Substitutions in an antibody Fv against KhpA

The target is the bacterial RNA-binding protein KhpA: MKDTLLYILTHIVDHPEAIEIVEQTDNERIIYLLTVAQEDMGKVIGKQGRIIRALRDLVKLMAAKEHTYVDIVLKEDEPIAQPTS

The starting antibody Fv, numbered sequentially along each chain, is: VH: QVQLVQSGAEVKKPGASVKVSCKAFGYTFTDSIMHWVRQAPGQGLEWVGWISLIIGGTRYAQKFQGRVTMTRDTSISTAYMELSRLRSDDTAVYYCARRPFYSTGPLKIYWGQGTMVTVSS VL: DIQMTQSPSSVSASVGDRVTIACQASQSISSYLNWYQQRPGKAPQLLIYKASNLGSGVPSRFSGSGSGTDFTLTINSLQPEDFATYYCQQYYSGDITFGGGTKLEIK

All structures and binding outcomes here are computed predictions, not laboratory measurements.

Is the interaction likely to be reinforced by heavy R59I + S103G? Heavy Arg59 hydrogen-bonds to target His15 and forms a salt bridge with Glu17, while heavy Ser103 pairs backbone to backbone with target Ile21 and Glu23.

No, it is likely undermined, and the starting design stays. The candidate cannot be placed reliably on the target. Losing the charge pair could hurt, as could loosening the paired backbone with glycine, but the two effects cannot be separated.

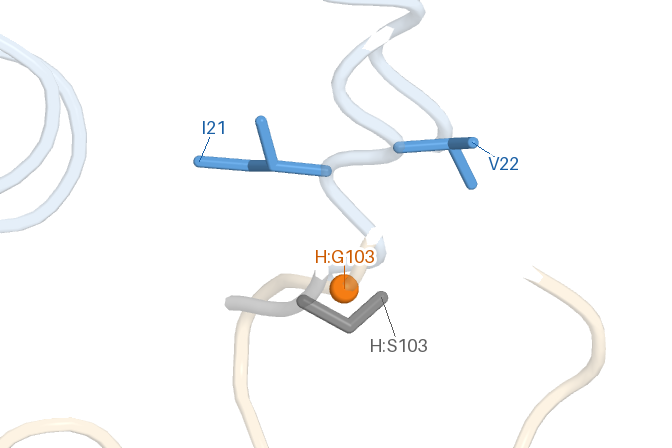
Heavy S103G is shown beside target Ile21 and Val22, with the old side chain gray, the new one orange and target residues blue. Each close-up shows one of several predicted models, with close polar atoms joined by dashes; a bond that most other predictions lack is treated as absent in the text.

Would a candidate with heavy G105E + light S31H outcompete the starting design? Heavy Gly105 has no lasting contact with the target, and light Ser31 only grazes target Asp77.

No, it is predicted to lose, and its binding geometry is uncertain. Glutamate might restrict the CDR-H3 loop or repel this acidic surface, but the original contacts do little to explain the loss.

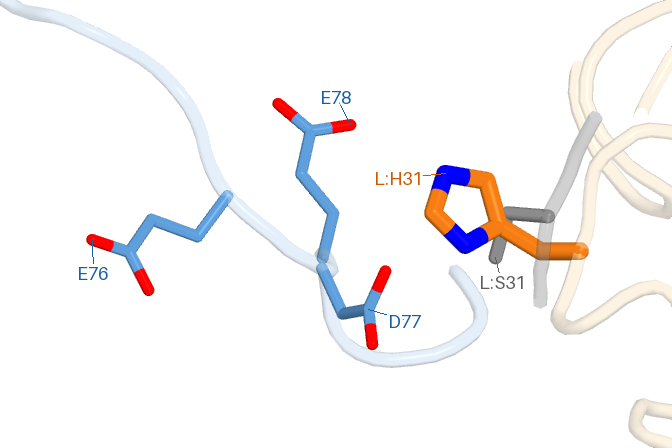
Light S31H is shown near target Glu76, Asp77 and Glu78.

Does heavy S103Y compromise binding? The serine, in CDR-H3, holds target Ile21 and Glu23 through its backbone alone.

It doesn't; predicted binding strengthens, and S103Y is carried forward. Tyr103 keeps the backbone pairing, lies against target Glu20 and Val22, and hydrogen-bonds to Glu20. The larger side chain probably helps by covering the face of the target strand, outweighing contacts lost by heavy Ile33 and light Tyr32.

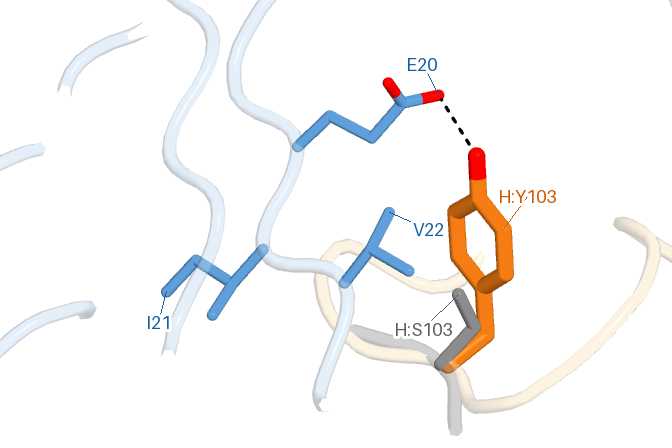
Heavy S103Y is shown with target Glu20, Ile21 and Val22.

Is heavy Y102N + T104N likely to reinforce the interaction? Heavy Tyr102 rests against target Lys2, Ile21 and Glu23 and hydrogen-bonds to that glutamate, which heavy Thr104 also touches.

No, it is likely to undermine it severely. No dependable arrangement of the complex emerges. Small, polar asparagines may supply too little nonpolar surface on either side of heavy Tyr103, though neither substitution can be blamed alone.

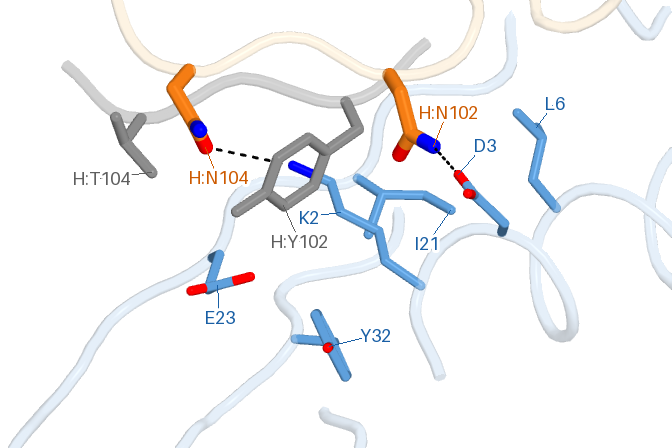
Heavy Y102N + T104N is shown with target residues including Lys2, Ile21 and Glu23.

Would heavy R99S outcompete the best design so far? This CDR-H3 arginine hydrogen-bonds to the backbone of target Glu17 and Ile19.

No, it is expected to lose by a wide margin, with no clear placement on the target. Arginine offers several hydrogen-bond donors at the end of a long side chain, and serine is probably too short to reach the same carbonyl oxygens.

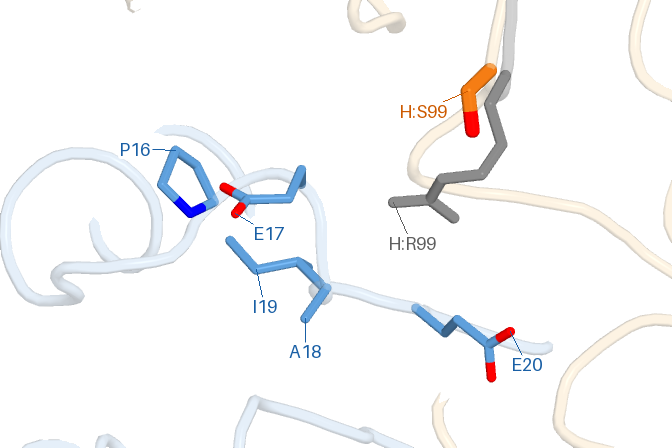
Heavy R99S is shown beside target Pro16 through Glu20.

Is binding compromised by heavy Y102K, which replaces the ring lying against target Lys2, Ile21 and Glu23?

Yes, predicted binding is compromised, and the new contacts cannot be assigned with confidence. Lysine could in principle pair with target Glu23, but it also brings positive charge toward target Lys2 and is probably a poor partner for the nonpolar Ile21.

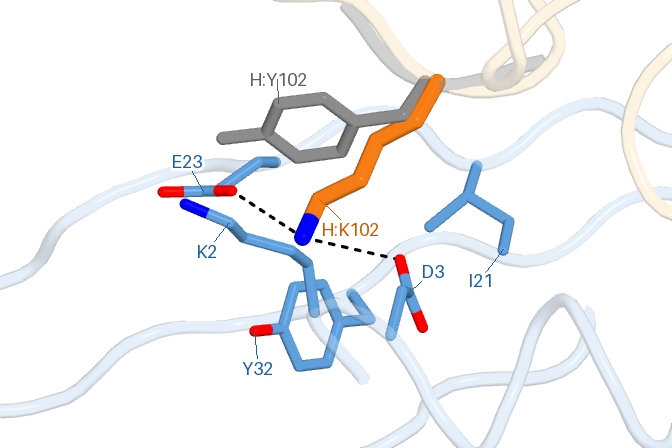
Heavy Y102K is shown near target Lys2, Asp3, Ile21 and Glu23.

Is the interaction likely to be reinforced by heavy G57R + Y102I? Heavy Gly57, in CDR-H2, makes no persistent contact, while heavy Tyr102 has its packing and its hydrogen bond to target Glu23.

Yes, it is likely reinforced, and both substitutions join S103Y in the best design so far. Arg57 leans on target Asp14 and hydrogen-bonds to the backbone of Val13 and Asp14. Ile102 gives up target Glu23, keeps Lys2 and Ile21, and adds Leu6. The gain could come from the new hold on the target loop, the better hydrophobic fit, or both.

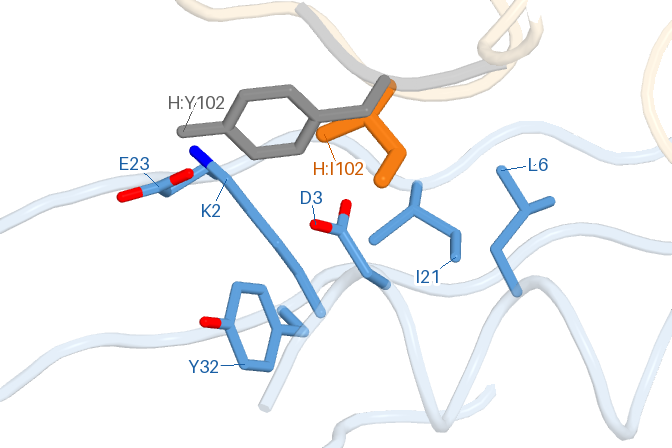
Heavy Y102I is shown with target Lys2, Leu6, Ile21 and Glu23.

Would heavy I54P + F101T outcompete the best design so far? Heavy Ile54 sits against Leu6, Tyr7 and Thr10 of the target helix. Heavy Phe101 touches target Leu6 and Ile19 and pairs with the backbone of Ile21.

No, it is predicted to lose. Pro54 retains only target Leu6, while Thr101 keeps the phenylalanine's partners with a much smaller side chain. The antibody shifts, and heavy Ile33 and Ile55 pick up contacts. These apparently fail to make up for thinner hydrophobic packing at one or both substituted sites.

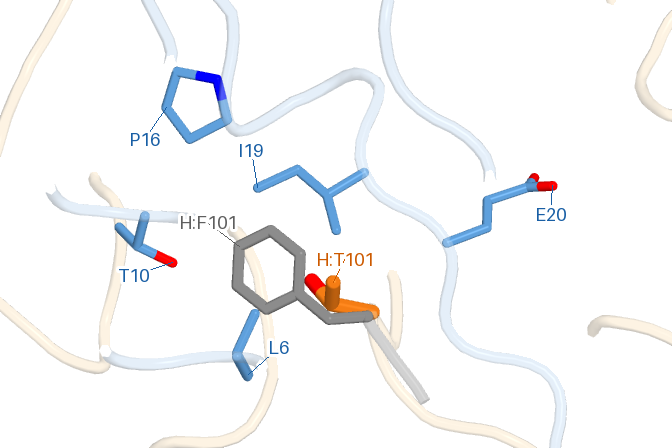
Heavy F101T is shown among target Leu6, Thr10 and Ile19.

Does heavy I54R compromise binding? Here only the isoleucine facing target Leu6, Tyr7 and Thr10 changes.

Yes, modelled binding weakens. Arg54 merely brushes those residues and target Asp3, with which it forms no salt bridge. This helix face seems to prefer a branched nonpolar side chain that settles against it.

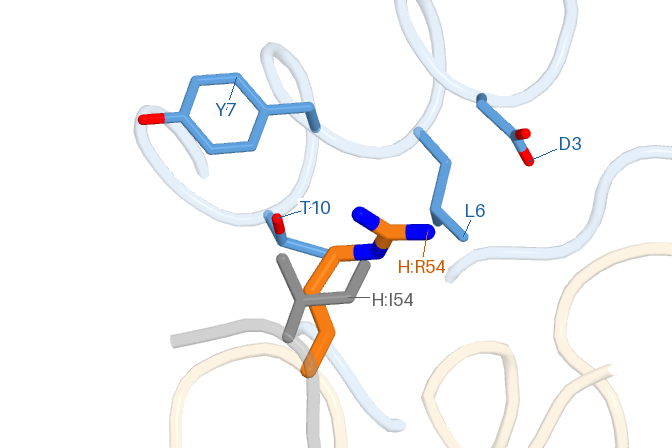
Heavy I54R is shown with target Asp3, Leu6, Tyr7 and Thr10.

Is heavy S in place of Ile55, the substitution I55S, likely to reinforce the interaction? The isoleucine lies against target His11.

No, the interaction is likely left as it is, and Ile55 stays. Ser55 still touches target His11, while heavy Arg59 gains a salt bridge to target Glu17 and heavy Phe101 meets target Thr10. Bulk at heavy position 55 appears dispensable in this design.

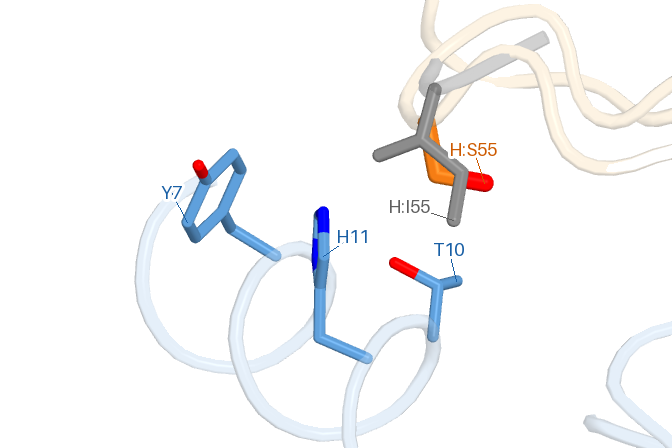
Heavy I55S is shown near target Tyr7, Thr10 and His11.

Would light S30G + K50E outcompete the best design so far? Light Ser30 only skims target Ile80, whereas light Lys50 forms a salt bridge with target Glu20 and a hydrogen bond to Thr35.

No, it is expected to lose. Gly30 makes no stable contact, and Glu50 pairs with target Lys75 but sits close to the similarly charged Glu20. Turning attraction into repulsion plausibly outweighs the new salt bridge and the hydrogen bonds gained elsewhere, although the glycine may also contribute.

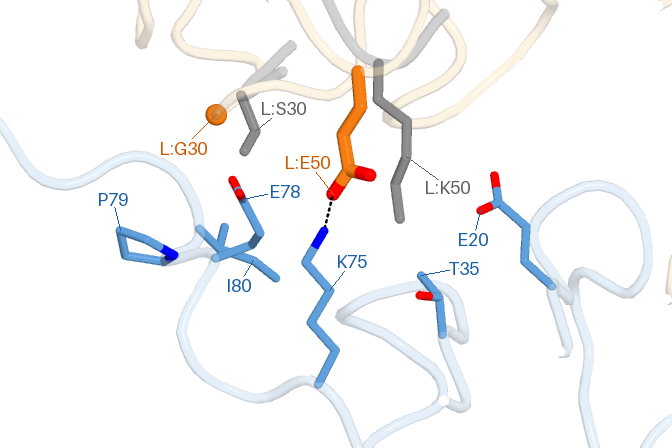
Light S30G + K50E is shown with target Glu20, Thr35, Lys75 and Ile80.

Is binding compromised by heavy Y103L? The tyrosine covers target Glu20 and Val22, and its backbone pairs with Ile21 and Glu23.

No, predicted binding is intact but about level, so Tyr103 stays. Leu103 preserves both the packing and the pairing, and heavy Arg59 and Arg99 gain salt bridges to target Glu17 and Glu20, respectively. The position seems to need enough bulk to cover the strand, whether aromatic or aliphatic.

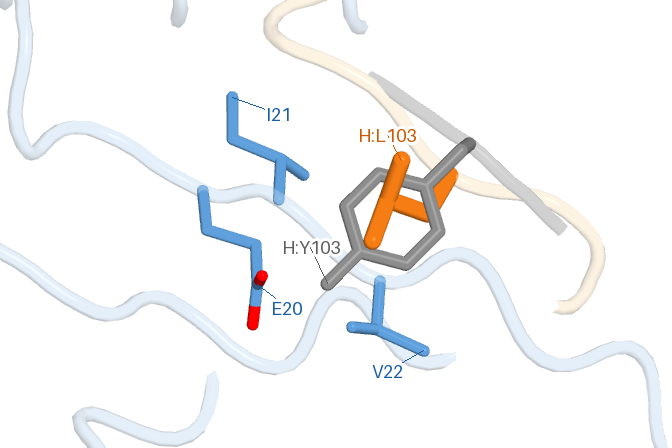
Heavy Y103L is shown beside target Glu20, Ile21 and Val22.

Is the interaction likely to be reinforced by heavy R99G, at the arginine that bonds to the backbone of target Glu17 and Ile19?

No, it is likely to be greatly undermined, and no trustworthy bound structure results. Glycine has no side chain to donate those hydrogen bonds. Together with the serine result, this suggests that the arginine anchors the interface.

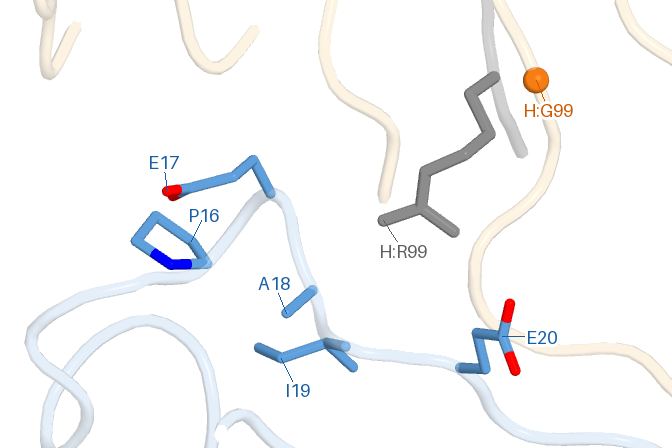
Heavy R99G, superimposed on the earlier design's bound position, is shown beside target Pro16 through Glu20.

Would heavy I102L outcompete the best design so far? The isoleucine nestles among target Lys2, Leu6 and Ile21.

No, it is predicted to lose. Leu102 keeps target Lys2 and Ile21 but misses Leu6, and added packing by heavy Ile33 and Phe101 does not compensate. Since the two side chains are isomers, shape is the likely cause: branching nearer the backbone seems to fit this patch better.

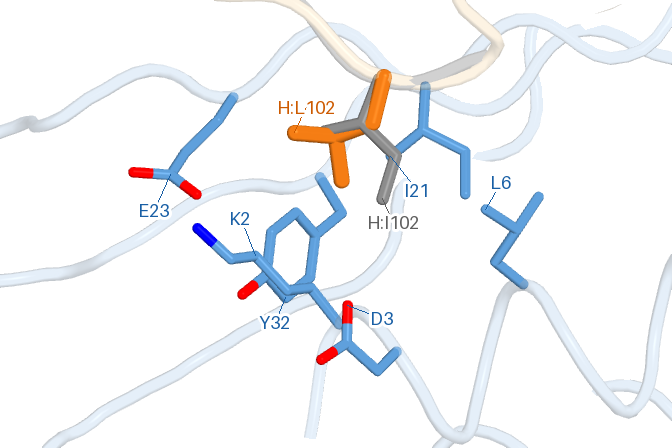
Heavy I102L is shown with target Lys2, Leu6 and Ile21.

Does heavy S52V compromise binding? This CDR-H2 serine has no consistent contact with the target.

It doesn't; predicted binding becomes much stronger, and S52V is carried forward. Val52 fits against target Thr10 and Pro16. Nearby, heavy Ile55 gains target Tyr7 and Thr10, while heavy Ile54 trades target Leu6 for Asp3. Valine probably fills a gap that the smaller, polar serine leaves open, burying nonpolar surface on both partners.

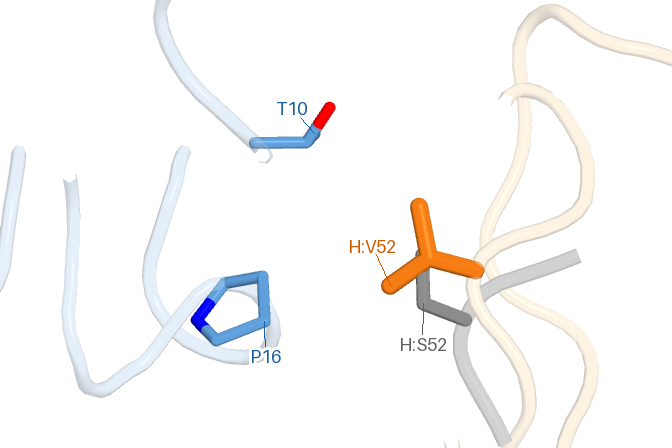
Heavy S52V is shown with target Thr10 and Pro16.

Is heavy W50K likely to reinforce the interaction? The tryptophan lies across target Pro16 and Glu17.

No, it is likely to undermine it badly. Heavy Lys50 touches target Glu17 without forming a salt bridge and loses Pro16. Heavy Arg59 also loses its salt bridge to target Glu17, heavy Ile54 leaves target Asp3, and light Tyr91 leaves target Ala18. The broad ring seems to provide support that a complementary charge cannot replace.

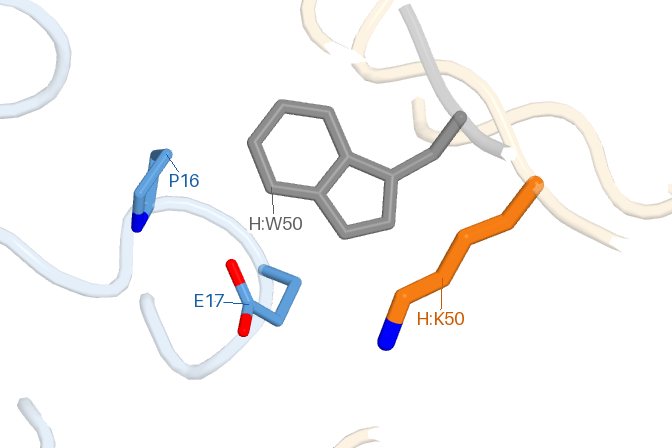
Heavy W50K is shown beside target Pro16 and Glu17.

Would heavy I33L + T104A outcompete the best design so far? Heavy Ile33, in CDR-H1, rests on target Glu17, and heavy Thr104 now only grazes target Glu23.

Plausibly not; they look evenly matched in the prediction, and neither substitution is kept. Leu33 and Ala104 reproduce the old contacts, which suggests that these depend little on exact side-chain shape.

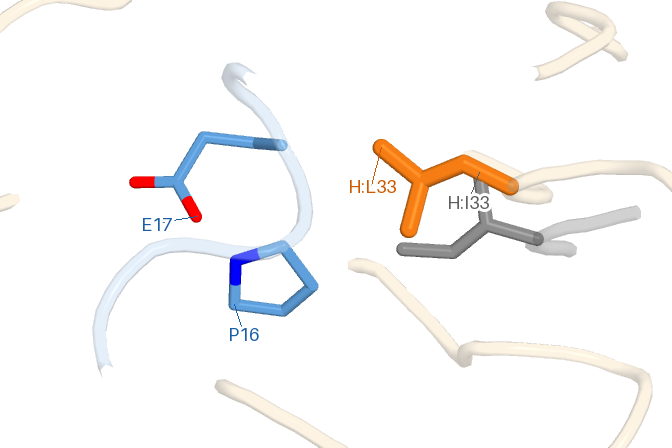
Heavy I33L is shown near target Pro16 and Glu17.

Does heavy I33L on its own compromise binding? The contact at stake is again the one with target Glu17.

No, predicted binding is intact and about unchanged, so Ile33 stays. Leucine meets the same glutamate. This makes it unlikely that the paired candidate hides a large gain and an offsetting loss.

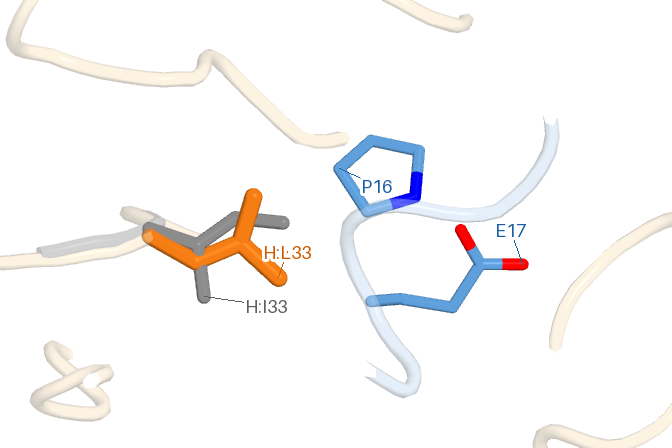
The single substitution heavy I33L is shown with target Pro16 and Glu17.

The best design overall carries heavy S52V + G57R + Y102I + S103Y. Its interface is modelled with confidence, and it is predicted to bind far better than the starting design.

Its sequence is: VH: QVQLVQSGAEVKKPGASVKVSCKAFGYTFTDSIMHWVRQAPGQGLEWVGWIVLIIGRTRYAQKFQGRVTMTRDTSISTAYMELSRLRSDDTAVYYCARRPFIYTGPLKIYWGQGTMVTVSS VL: DIQMTQSPSSVSASVGDRVTIACQASQSISSYLNWYQQRPGKAPQLLIYKASNLGSGVPSRFSGSGSGTDFTLTINSLQPEDFATYYCQQYYSGDITFGGGTKLEIK

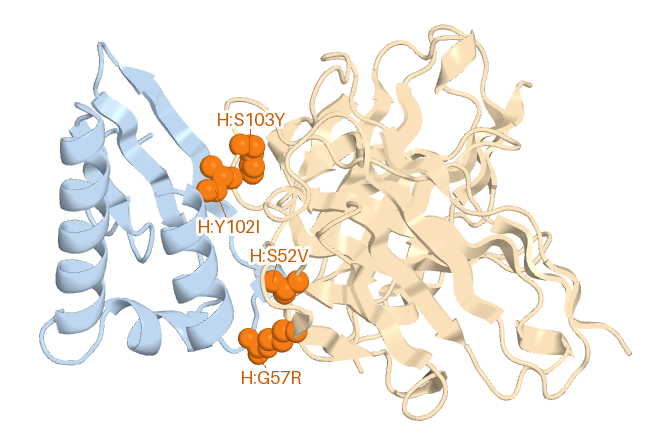
The whole final complex is shown with the target pale blue, the binder pale orange and side chains that differ from the start as orange spheres.

Against KhpA, the predictions favor an interface carried mainly by heavy CDR-H2 and CDR-H3. Around target Pro16 and Glu17, they favor the broad ring of heavy Trp50, a compact nonpolar valine at heavy 52, and heavy Arg99 reaching the target backbone. Along the target strand, they favor backbone pairing through heavy 101 and 103, with a bulky side chain such as tyrosine or leucine at 103. Isoleucine suits heavy 54 against the helix and heavy 102 between helix and strand.

Heavy Arg57, Arg59 and Phe101 and light Lys50 also look useful, though each is tested only alongside another substitution. Heavy 33, 55 and 104 tolerate leucine, serine and alanine, respectively. The predictions weigh most heavily against shortening heavy Arg99, replacing heavy Trp50 with lysine, or placing asparagines at both heavy 102 and 104. They also disfavor leucine at heavy 102 and, less certainly, an acid facing target Glu20. Although the site is rich in acidic residues, they favor positive side chains where these form specific hydrogen bonds or salt bridges, and disfavor them in place of the nonpolar packing at heavy 50, 54 and 102.